Interviewer: The target is an SMI1/KNR4 family protein from Sulfoacidibacillus ferrooxidans: MMGGRDDFMEKEQFAKLLGYPSFYQLQNASTYSLLDMDSSYYITPTQQGWVVWCDAEEQMNQTNMVIFSTQREARFYLHALVKELQ

The starting nanobody, numbered sequentially: QVQLVESGGGLVQAGGSLRLSCAASESPISSYTVGWFRQAPGPEREFVATIFRSDGSTYYRNSVKGRFTISRDNAKNTVYLQMNNMKPEDTAVYYCAALRVRRSRGYLAYVYWGQGTQVTVSS

The predicted pose of the binder on its target:
Amino acid sequence: MMGGRDDFMEKEQFAKLLGYPSFYQLQNASTYSLLDMDSSYYITPTQQGWVVWCDAEEQMNQTNMVIFSTQREARFYLHALVKELQ
Amino acid sequence: QVQLVESGGGLVQAGGSLRLSCAASESPISSYTVGWFRQAPGPEREFVATIFRSDGSTYYRNSVKGRFTISRDNAKNTVYLQMNNMKPEDTAVYYCAALRVRRSRGYLAYVYWGQGTQVTVSS
């Protein structure tokens, strides 16, 4: 019955996992975003640290998000990650 | 398509060390950004470490910094995770995965996964 076959998570469920009441509030809390194509990458402070995540539907899951202790580390990681797109 | 096989898991005492291997076949490991992930009972699979194909730079989750080291040996077509000063909370099945680039869709996803290797840290 439940859609457990997909690797993605509903966007509102993803926001609550990261400690935000809604997806809109999660996006608005982001202190950095990088638009490169059809999807955006975000760096968002959470109680677990600085989370790097992508708003593409098939990317919203724990496997595709990465947590860092500092914003600087998160920004370096995201910059290096998006070089893979070039 | 790259195929990945993890090995090196086992039982270790707290404070001990293990080295995990992620051996690639069908493609050079150097063609991929490779990450290590782990899954303990209950929680979702979580990121541990990544080594980037482009410049060999590395990134780690906070709880493993200074204890774990990811490295790559292109001649052996293998990525390693050296785990030192291990703690009971490191107990998990460890997976390696290779990143696929979807330039036309502007995103990246880890889609080539190994089968996993069990790591158990006893107190």
């Amino acid at each position: 019955m439940m859609g457990g076959r997909d690797d993605f998570m509903e966007k509102e469920q993803f926001a609550k996992l990261l400690g935000y009441p809604s997806f809109y509030q999660l996006q608005n809390a982001s202190t950095y975003s990088l638009l490169d194509m059809d999807s955006s990458y975000y760096i968002t402070p959470t109680q677990q640290g600085w989370v790097v995540w992508c708003d593409a539907e098939e990317q919203m899951n724990q496997t595709n998000m990465v947590i860092f202790s500092t914003q600087r580390e998160a920004r370096f990681y995201l910059h290096a990650l998006v070089k893979e797109l070039q | 398509q790259v195929q990945l096989v993890e090995s090196g898991g086992g039982l270790v005492q707290a404070g001990g060390s293990l080295r995990l291997s992620c051996a690639a076949s069908e493609s050079p490991i150097s063609s991929y950004t490779v990450g290590w992930f782990r899954q303990a009972p209950g929680p979702e699979r979580e990121f541990v470490a990544t080594i980037f194909r482009s410049d060999g730079s590395t990134y780690y989750r906070n709880s493993v910094k200074g204890r774990f080291t990811i490295s790559r040996d292109n001649a052996k077509n293998t990525v390693y995770l050296q785990m030192n000063n291990m703690k009971p909370e490191d107990t998990a099945v460890y997976y390696c995965a290779a990143l696929r680039v979807r330039r036309s869709r502007g995103y990246l996803a880890y889609v080539y996964w190994g089968q996993g290797t069990q790591v158990t840290v006893s107190s």

Designer: Every structure and binding effect here is a computed prediction, not a measurement.

Interviewer: Binder G106 grazes target S39, Y41 and L85. L108 packs against L81, E84 and L85, its backbone hydrogen-bonding to Y41 and Q59. Would G106R+L108M hurt binding?

Designer: No, likely no real effect, so the start remains the reference. R106 reaches target D36, while M108 keeps Y41, L81 and L85 but loses Q59 and E84. Methionine plausibly fills leucine's hydrophobic role.

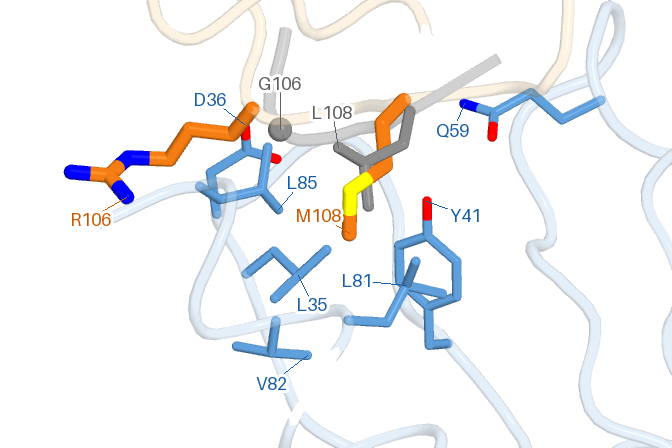
G106R and L108M near target D36, Y41 and L85, with old side chains gray, new ones orange and target residues blue. Here and below, any dashes link polar atoms that lie close in one sampled model; only those that persist from model to model count as bonds in the text.

Interviewer: Binder R53 forms a salt bridge with target E84, R102 brushes L85, and L108 sits as before. Does R53Q+R102W+L108I damage the interface?

Designer: Yes, binding likely suffers. No reliable binding pose emerges. Glutamine cannot form the salt bridge, which may matter, but no single substitution can be blamed.

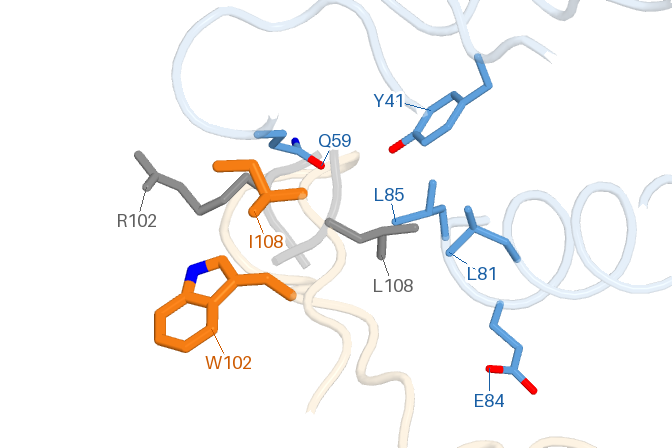
L108I and R102W with target Y41, L81, E84 and L85.

Interviewer: Binder S54 hydrogen-bonds to target E84, and S104 skims D38. What is the net effect of S54R+S104D?

Designer: A large predicted gain, making this the reference. R54 forms a salt bridge with target E84 and bonds to K83's backbone, while D104 has no lasting contact. The binder framework adds hydrogen bonds to target Q48, Q62 and T63, so the benefit may lie partly in how the whole nanobody sits.

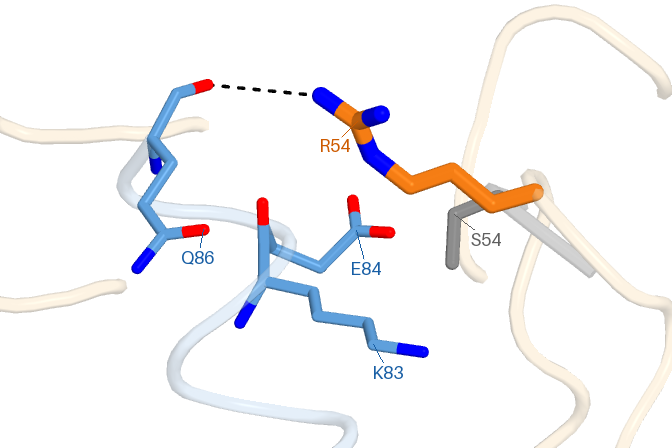
S54R with target K83, E84 and Q86.

Interviewer: Binder T33 hydrogen-bonds to target E84, R54 holds E84 and K83, and G106 grazes M37 and L85. Predict the consequence of T33S+R54Y+G106F.

Designer: Probably much weaker engagement, with no trustworthy pose. Serine keeps threonine's hydroxyl, so the two aromatic rings are the larger chemical changes, but their effects can't be separated.

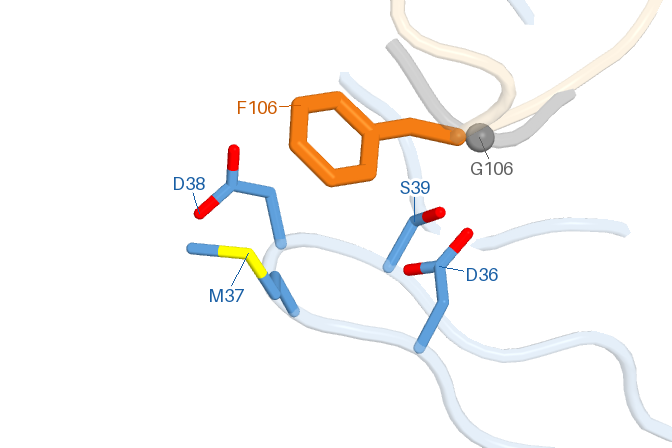
G106F beside target D36, M37, D38 and S39.

Interviewer: Binder V101 rests on target L85, and R103 has no stable partner. L108 packs against L81, E84 and L85, with a backbone bond to Y41. Does V101F+R103L+L108R strengthen or weaken binding?

Designer: It's predicted to weaken it greatly, leaving placement uncertain. A charge against the target's leucines may be costly, and phenylalanine could crowd L85.

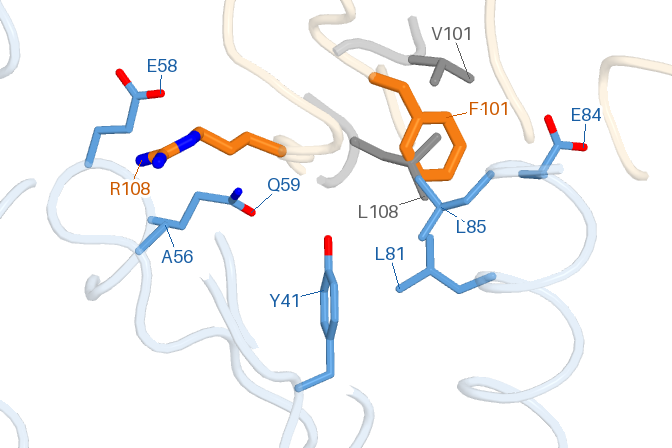
L108R and V101F with target Y41, L81, E84 and L85.

Interviewer: Binder Y107 lies against target Y41, C54, A56, E58 and Q59, hydrogen-bonding to E58. G106 still just brushes M37 and L85. What happens to affinity with G106L+Y107D?

Designer: Predicted affinity falls sharply. L106 gains contact with target D36 and M37, but D107 gives up the ring's packing and puts a negative charge near E58, which probably repels it. The recently gained framework bonds also go.

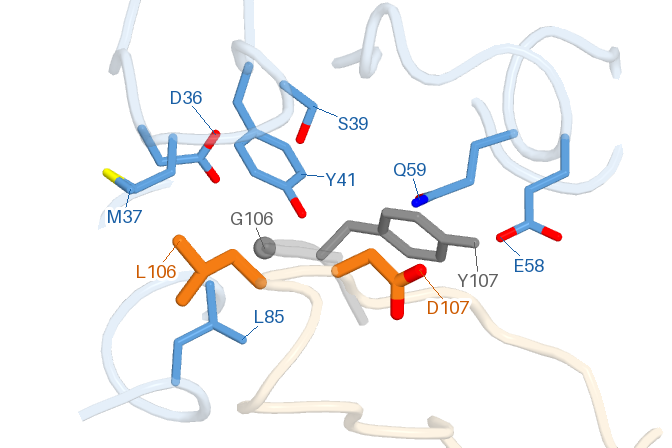
Y107D and G106L with target D36, M37, Y41 and E58.

Interviewer: Binder L99 only skims target L81 and E84, G106 skims M37 and L85, and A109 skims Q59. Would L99A+G106W+A109W hurt?

Designer: No, it should help a lot, actually, and it becomes the reference. W106 packs against target L35, D36, V82 and L85, whereas A99 has no steady contact and W109 hardly meets Q59. Tryptophan covering that largely hydrophobic patch is the likeliest explanation, though it isn't tested alone.

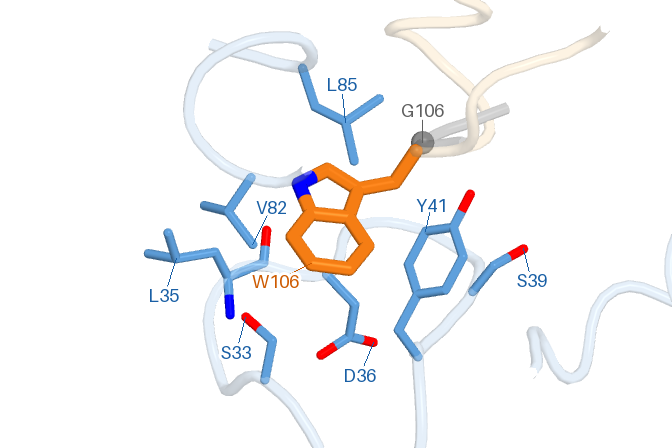
G106W with target L35, D36, V82 and L85.

Interviewer: Binder F52 packs against target Y77, A80, L81 and E84. Y107 keeps its contacts around E58, and L108's backbone bonds to Y41. Does F52V+Y107R+L108R damage the interface?

Designer: Yes, binding likely suffers badly, and no dependable pose is found. Arginine might seem suited to target E58, but two aromatic rings and a leucine go together, presumably sacrificing too much packing.

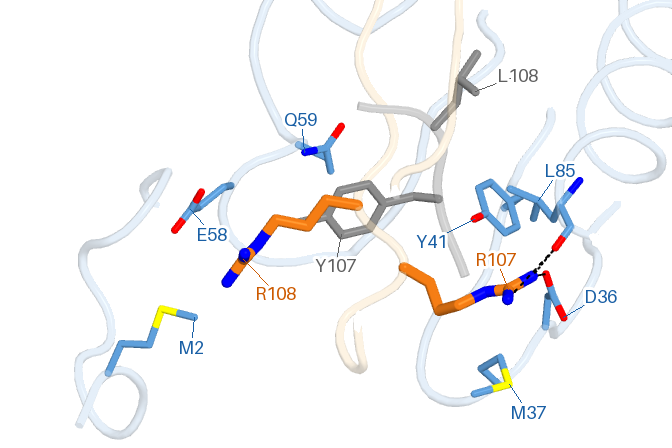
Y107R and L108R with target Y41, E58, Q59 and L85.

Interviewer: With binder Y107 bonded to target E58 and L108 to Y41, what is the net effect of Y107F+L108F?

Designer: A large predicted loss. F107 packs only on target A56 and E58 and lacks the hydroxyl for the hydrogen bond. F108 reaches L81, E84 and L85, but framework bonds to target Q62 and T63 disappear. The hydroxyl may matter, or the bulkier F108 may shift the binder.

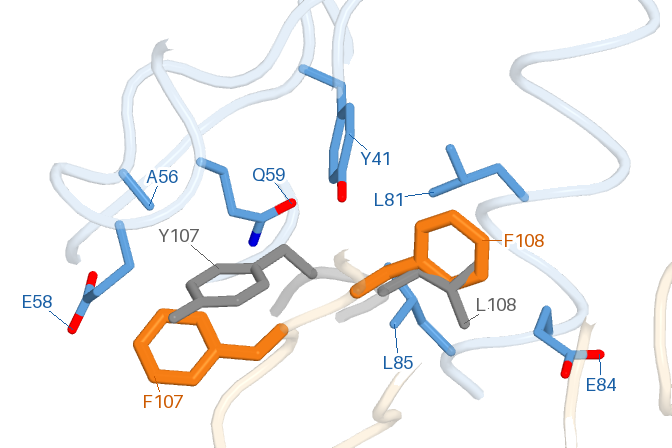
Y107F and L108F with target A56, E58, L81 and L85.

Interviewer: Binder T33 hydrogen-bonds to target E84. R54 now packs on E84, bonds to it through its own backbone, and reaches Q86's backbone. Predict the consequence of T33S+R54S.

Designer: Probably stronger engagement, and this becomes the reference. Both serines hydrogen-bond to target E84, and binder R53 adds a backbone bond to it, though Y59 loses target F68 and F76. Small hydroxyl side chains may let the loops settle around that glutamate. Position 54 is serine again, so arginine there is dispensable in this setting.

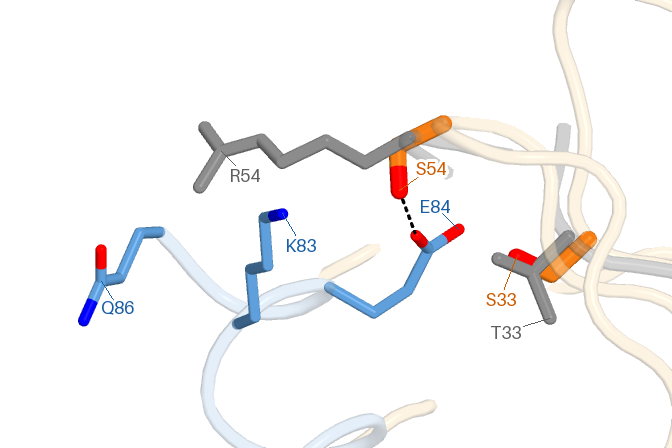
R54S and T33S with target K83, E84 and Q86.

Interviewer: Binder S54 bonds to target E84, Y107 bonds to E58 and packs on A56 and Q59, and Y110 grazes N64. Does S54N+Y107S+Y110I strengthen or weaken binding?

Designer: It's predicted to weaken it greatly, with no credible pose. Serine keeps a hydroxyl at 107 but lacks tyrosine's reach and surface, one plausible cause among the three changes.

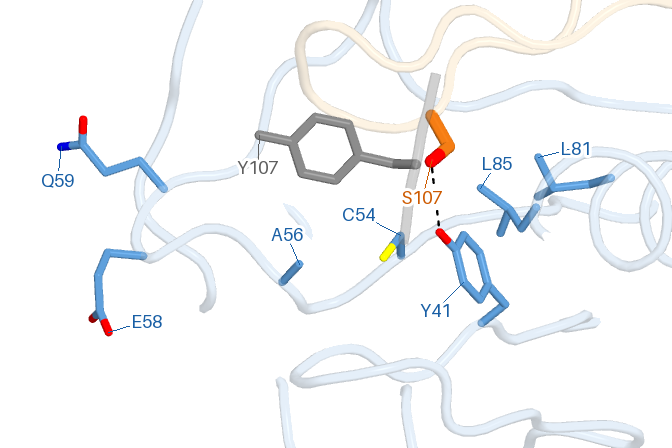
Y107S with target Y41, A56, E58 and Q59.

Interviewer: Binder S33 hydrogen-bonds to target E84, and R53 holds it by a salt bridge and a backbone bond. What happens to affinity with S33W+R53W?

Designer: Predicted affinity drops steeply, and the binder can't be placed reliably. Tryptophans probably crowd the glutamate while removing its hydroxyl and charged partners.

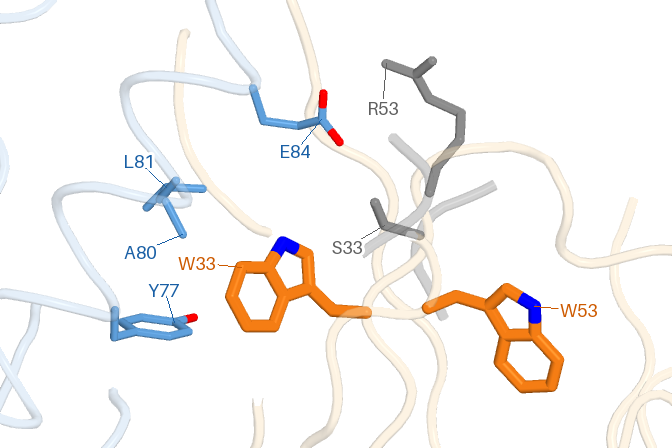
S33W and R53W with target Y77, A80, L81 and E84.

Interviewer: Binder F52 covers target Y77, A80, L81 and E84. W106 covers L34, D36, Y41, V82 and L85, with a backbone bond to Y41. Would F52L+W106H hurt?

Designer: Yes, it's predicted to hurt. L52 keeps only target A80, and H106 packs only on M37. Both smaller side chains seem to leave hydrophobic surface uncovered.

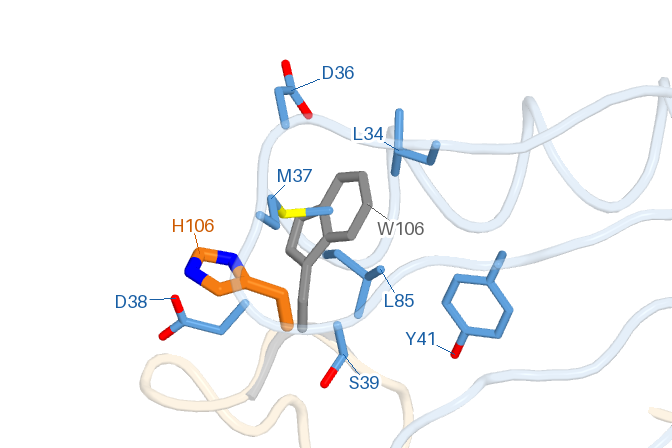
W106H with target L34, D36, M37, Y41 and L85.

Interviewer: Binder Y59 rests on target Y77 and A80, and Y107 on A56, E58 and Q59, with its bond to E58. Does Y59I+Y107L damage the interface?

Designer: Yes, binding likely suffers heavily. I59 still packs, against target F68, F76 and Y77, but L107 loses A56 and the E58 hydrogen bond. Framework bonds to target Q62 and T63 also go. Hydrophobic contact alone apparently doesn't replace these tyrosines.

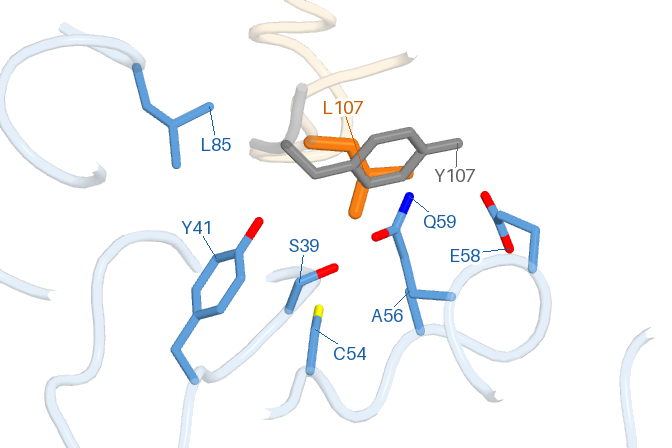
Y107L with target A56, E58 and Q59.

Interviewer: Binder F52 sits on target Y77, A80, L81 and E84, S54 bonds to E84, and Y110 brushes N64. What is the net effect of F52L+S54T+Y110H?

Designer: A large predicted loss, without a convincing pose. F52L again accompanies a decline, hinting that the ring matters, though threonine's extra methyl or the histidine could contribute.

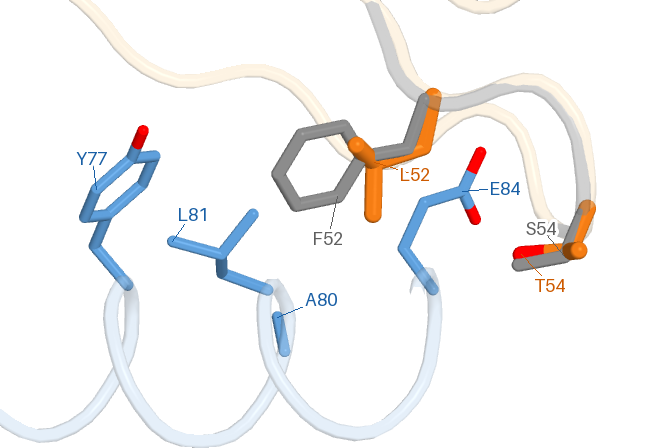
F52L and S54T with target Y77, A80, L81 and E84, the variant overlaid on the earlier design's pose.

Interviewer: Binder R53 has its salt bridge and backbone bond to target E84, and Y59 packs on Y77 and A80. Predict the consequence of R53K+Y59Q.

Designer: Probably much weaker engagement. K53 scarcely reaches target E84, Q59 of the binder keeps only Y77, and binder D55 ends up near the like-charged E84. Positive charge alone may not substitute for arginine's reach and hydrogen-bonding geometry, though the lost ring could also count.

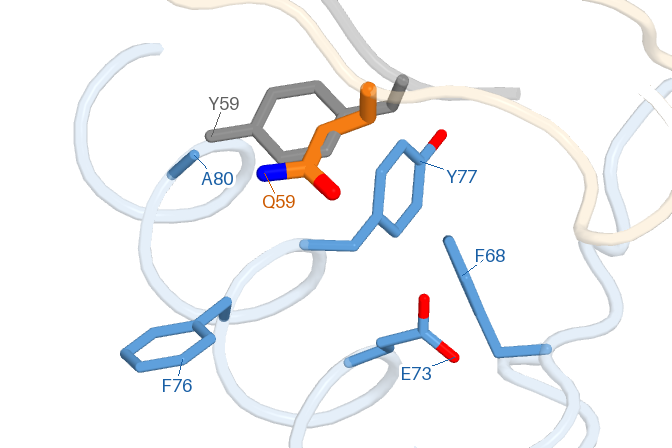
Y59Q with target F68, F76, Y77 and A80.

Interviewer: Binder D104 grazes target D38. R105 forms a salt bridge with E58 and a backbone bond to S39. Does D104I+R105S strengthen or weaken binding?

Designer: It's predicted to weaken it. I104 still only skims target D38, and S105 keeps the S39 bond but loses the salt bridge, the likeliest cost.

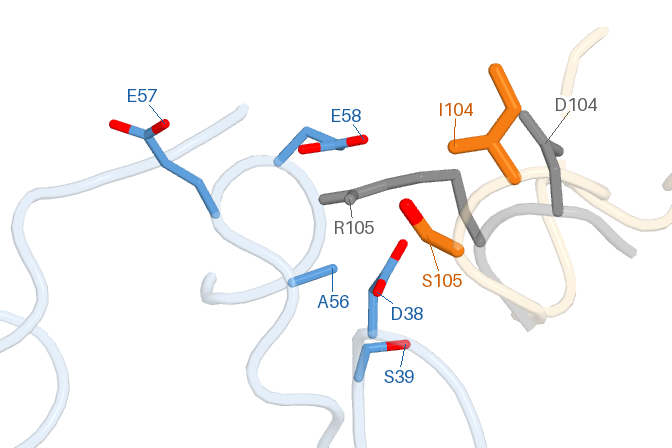
R105S and D104I with target D38, S39 and E58.

Interviewer: Which design comes out best overall?

Designer: The one carrying T33S+L99A+S104D+G106W+A109W, predicted to bind far better than the start, with a confidently modelled interface: QVQLVESGGGLVQAGGSLRLSCAASESPISSYSVGWFRQAPGPEREFVATIFRSDGSTYYRNSVKGRFTISRDNAKNTVYLQMNNMKPEDTAVYYCAAARVRRDRWYLWYVYWGQGTQVTVSS

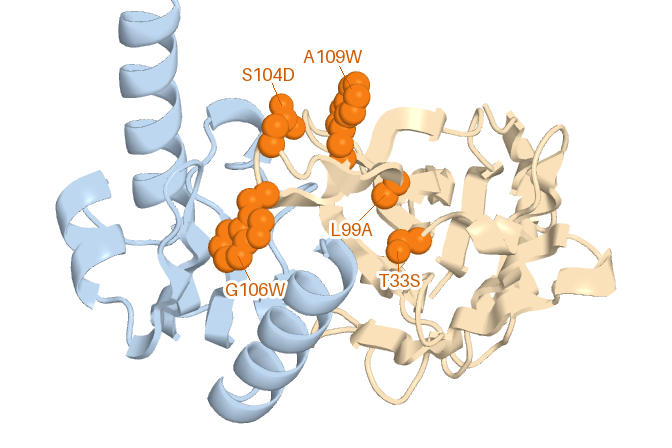
The final complex, target pale blue and binder pale orange, with side chains that differ from the start as orange spheres.

Interviewer: What does this target want from a binder?

Designer: The predictions favor polar partners for two target glutamates. E84 takes small hydroxyls at binder 33 and 54 and arginine at 53, while E58 takes binder R105 and Y107. Hydrophobic packing supports these bonds: binder F52 and Y59 on the helix bearing target Y77 and A80, W106 over L34, Y41, V82 and L85, and leucine, or perhaps methionine, at 108 against L81 and L85. Framework bonds to target Q62 and T63 often vanish in poorer variants and look worth preserving.

They disfavor bulky rings at binder 33, 53 and 54, negative charge at 107, arginine at 108, and smaller side chains replacing F52, Y59 or W106. Every variant that replaces Y107 is predicted to bind far worse. Since substitutions always come in groups, each single-position preference remains an inference.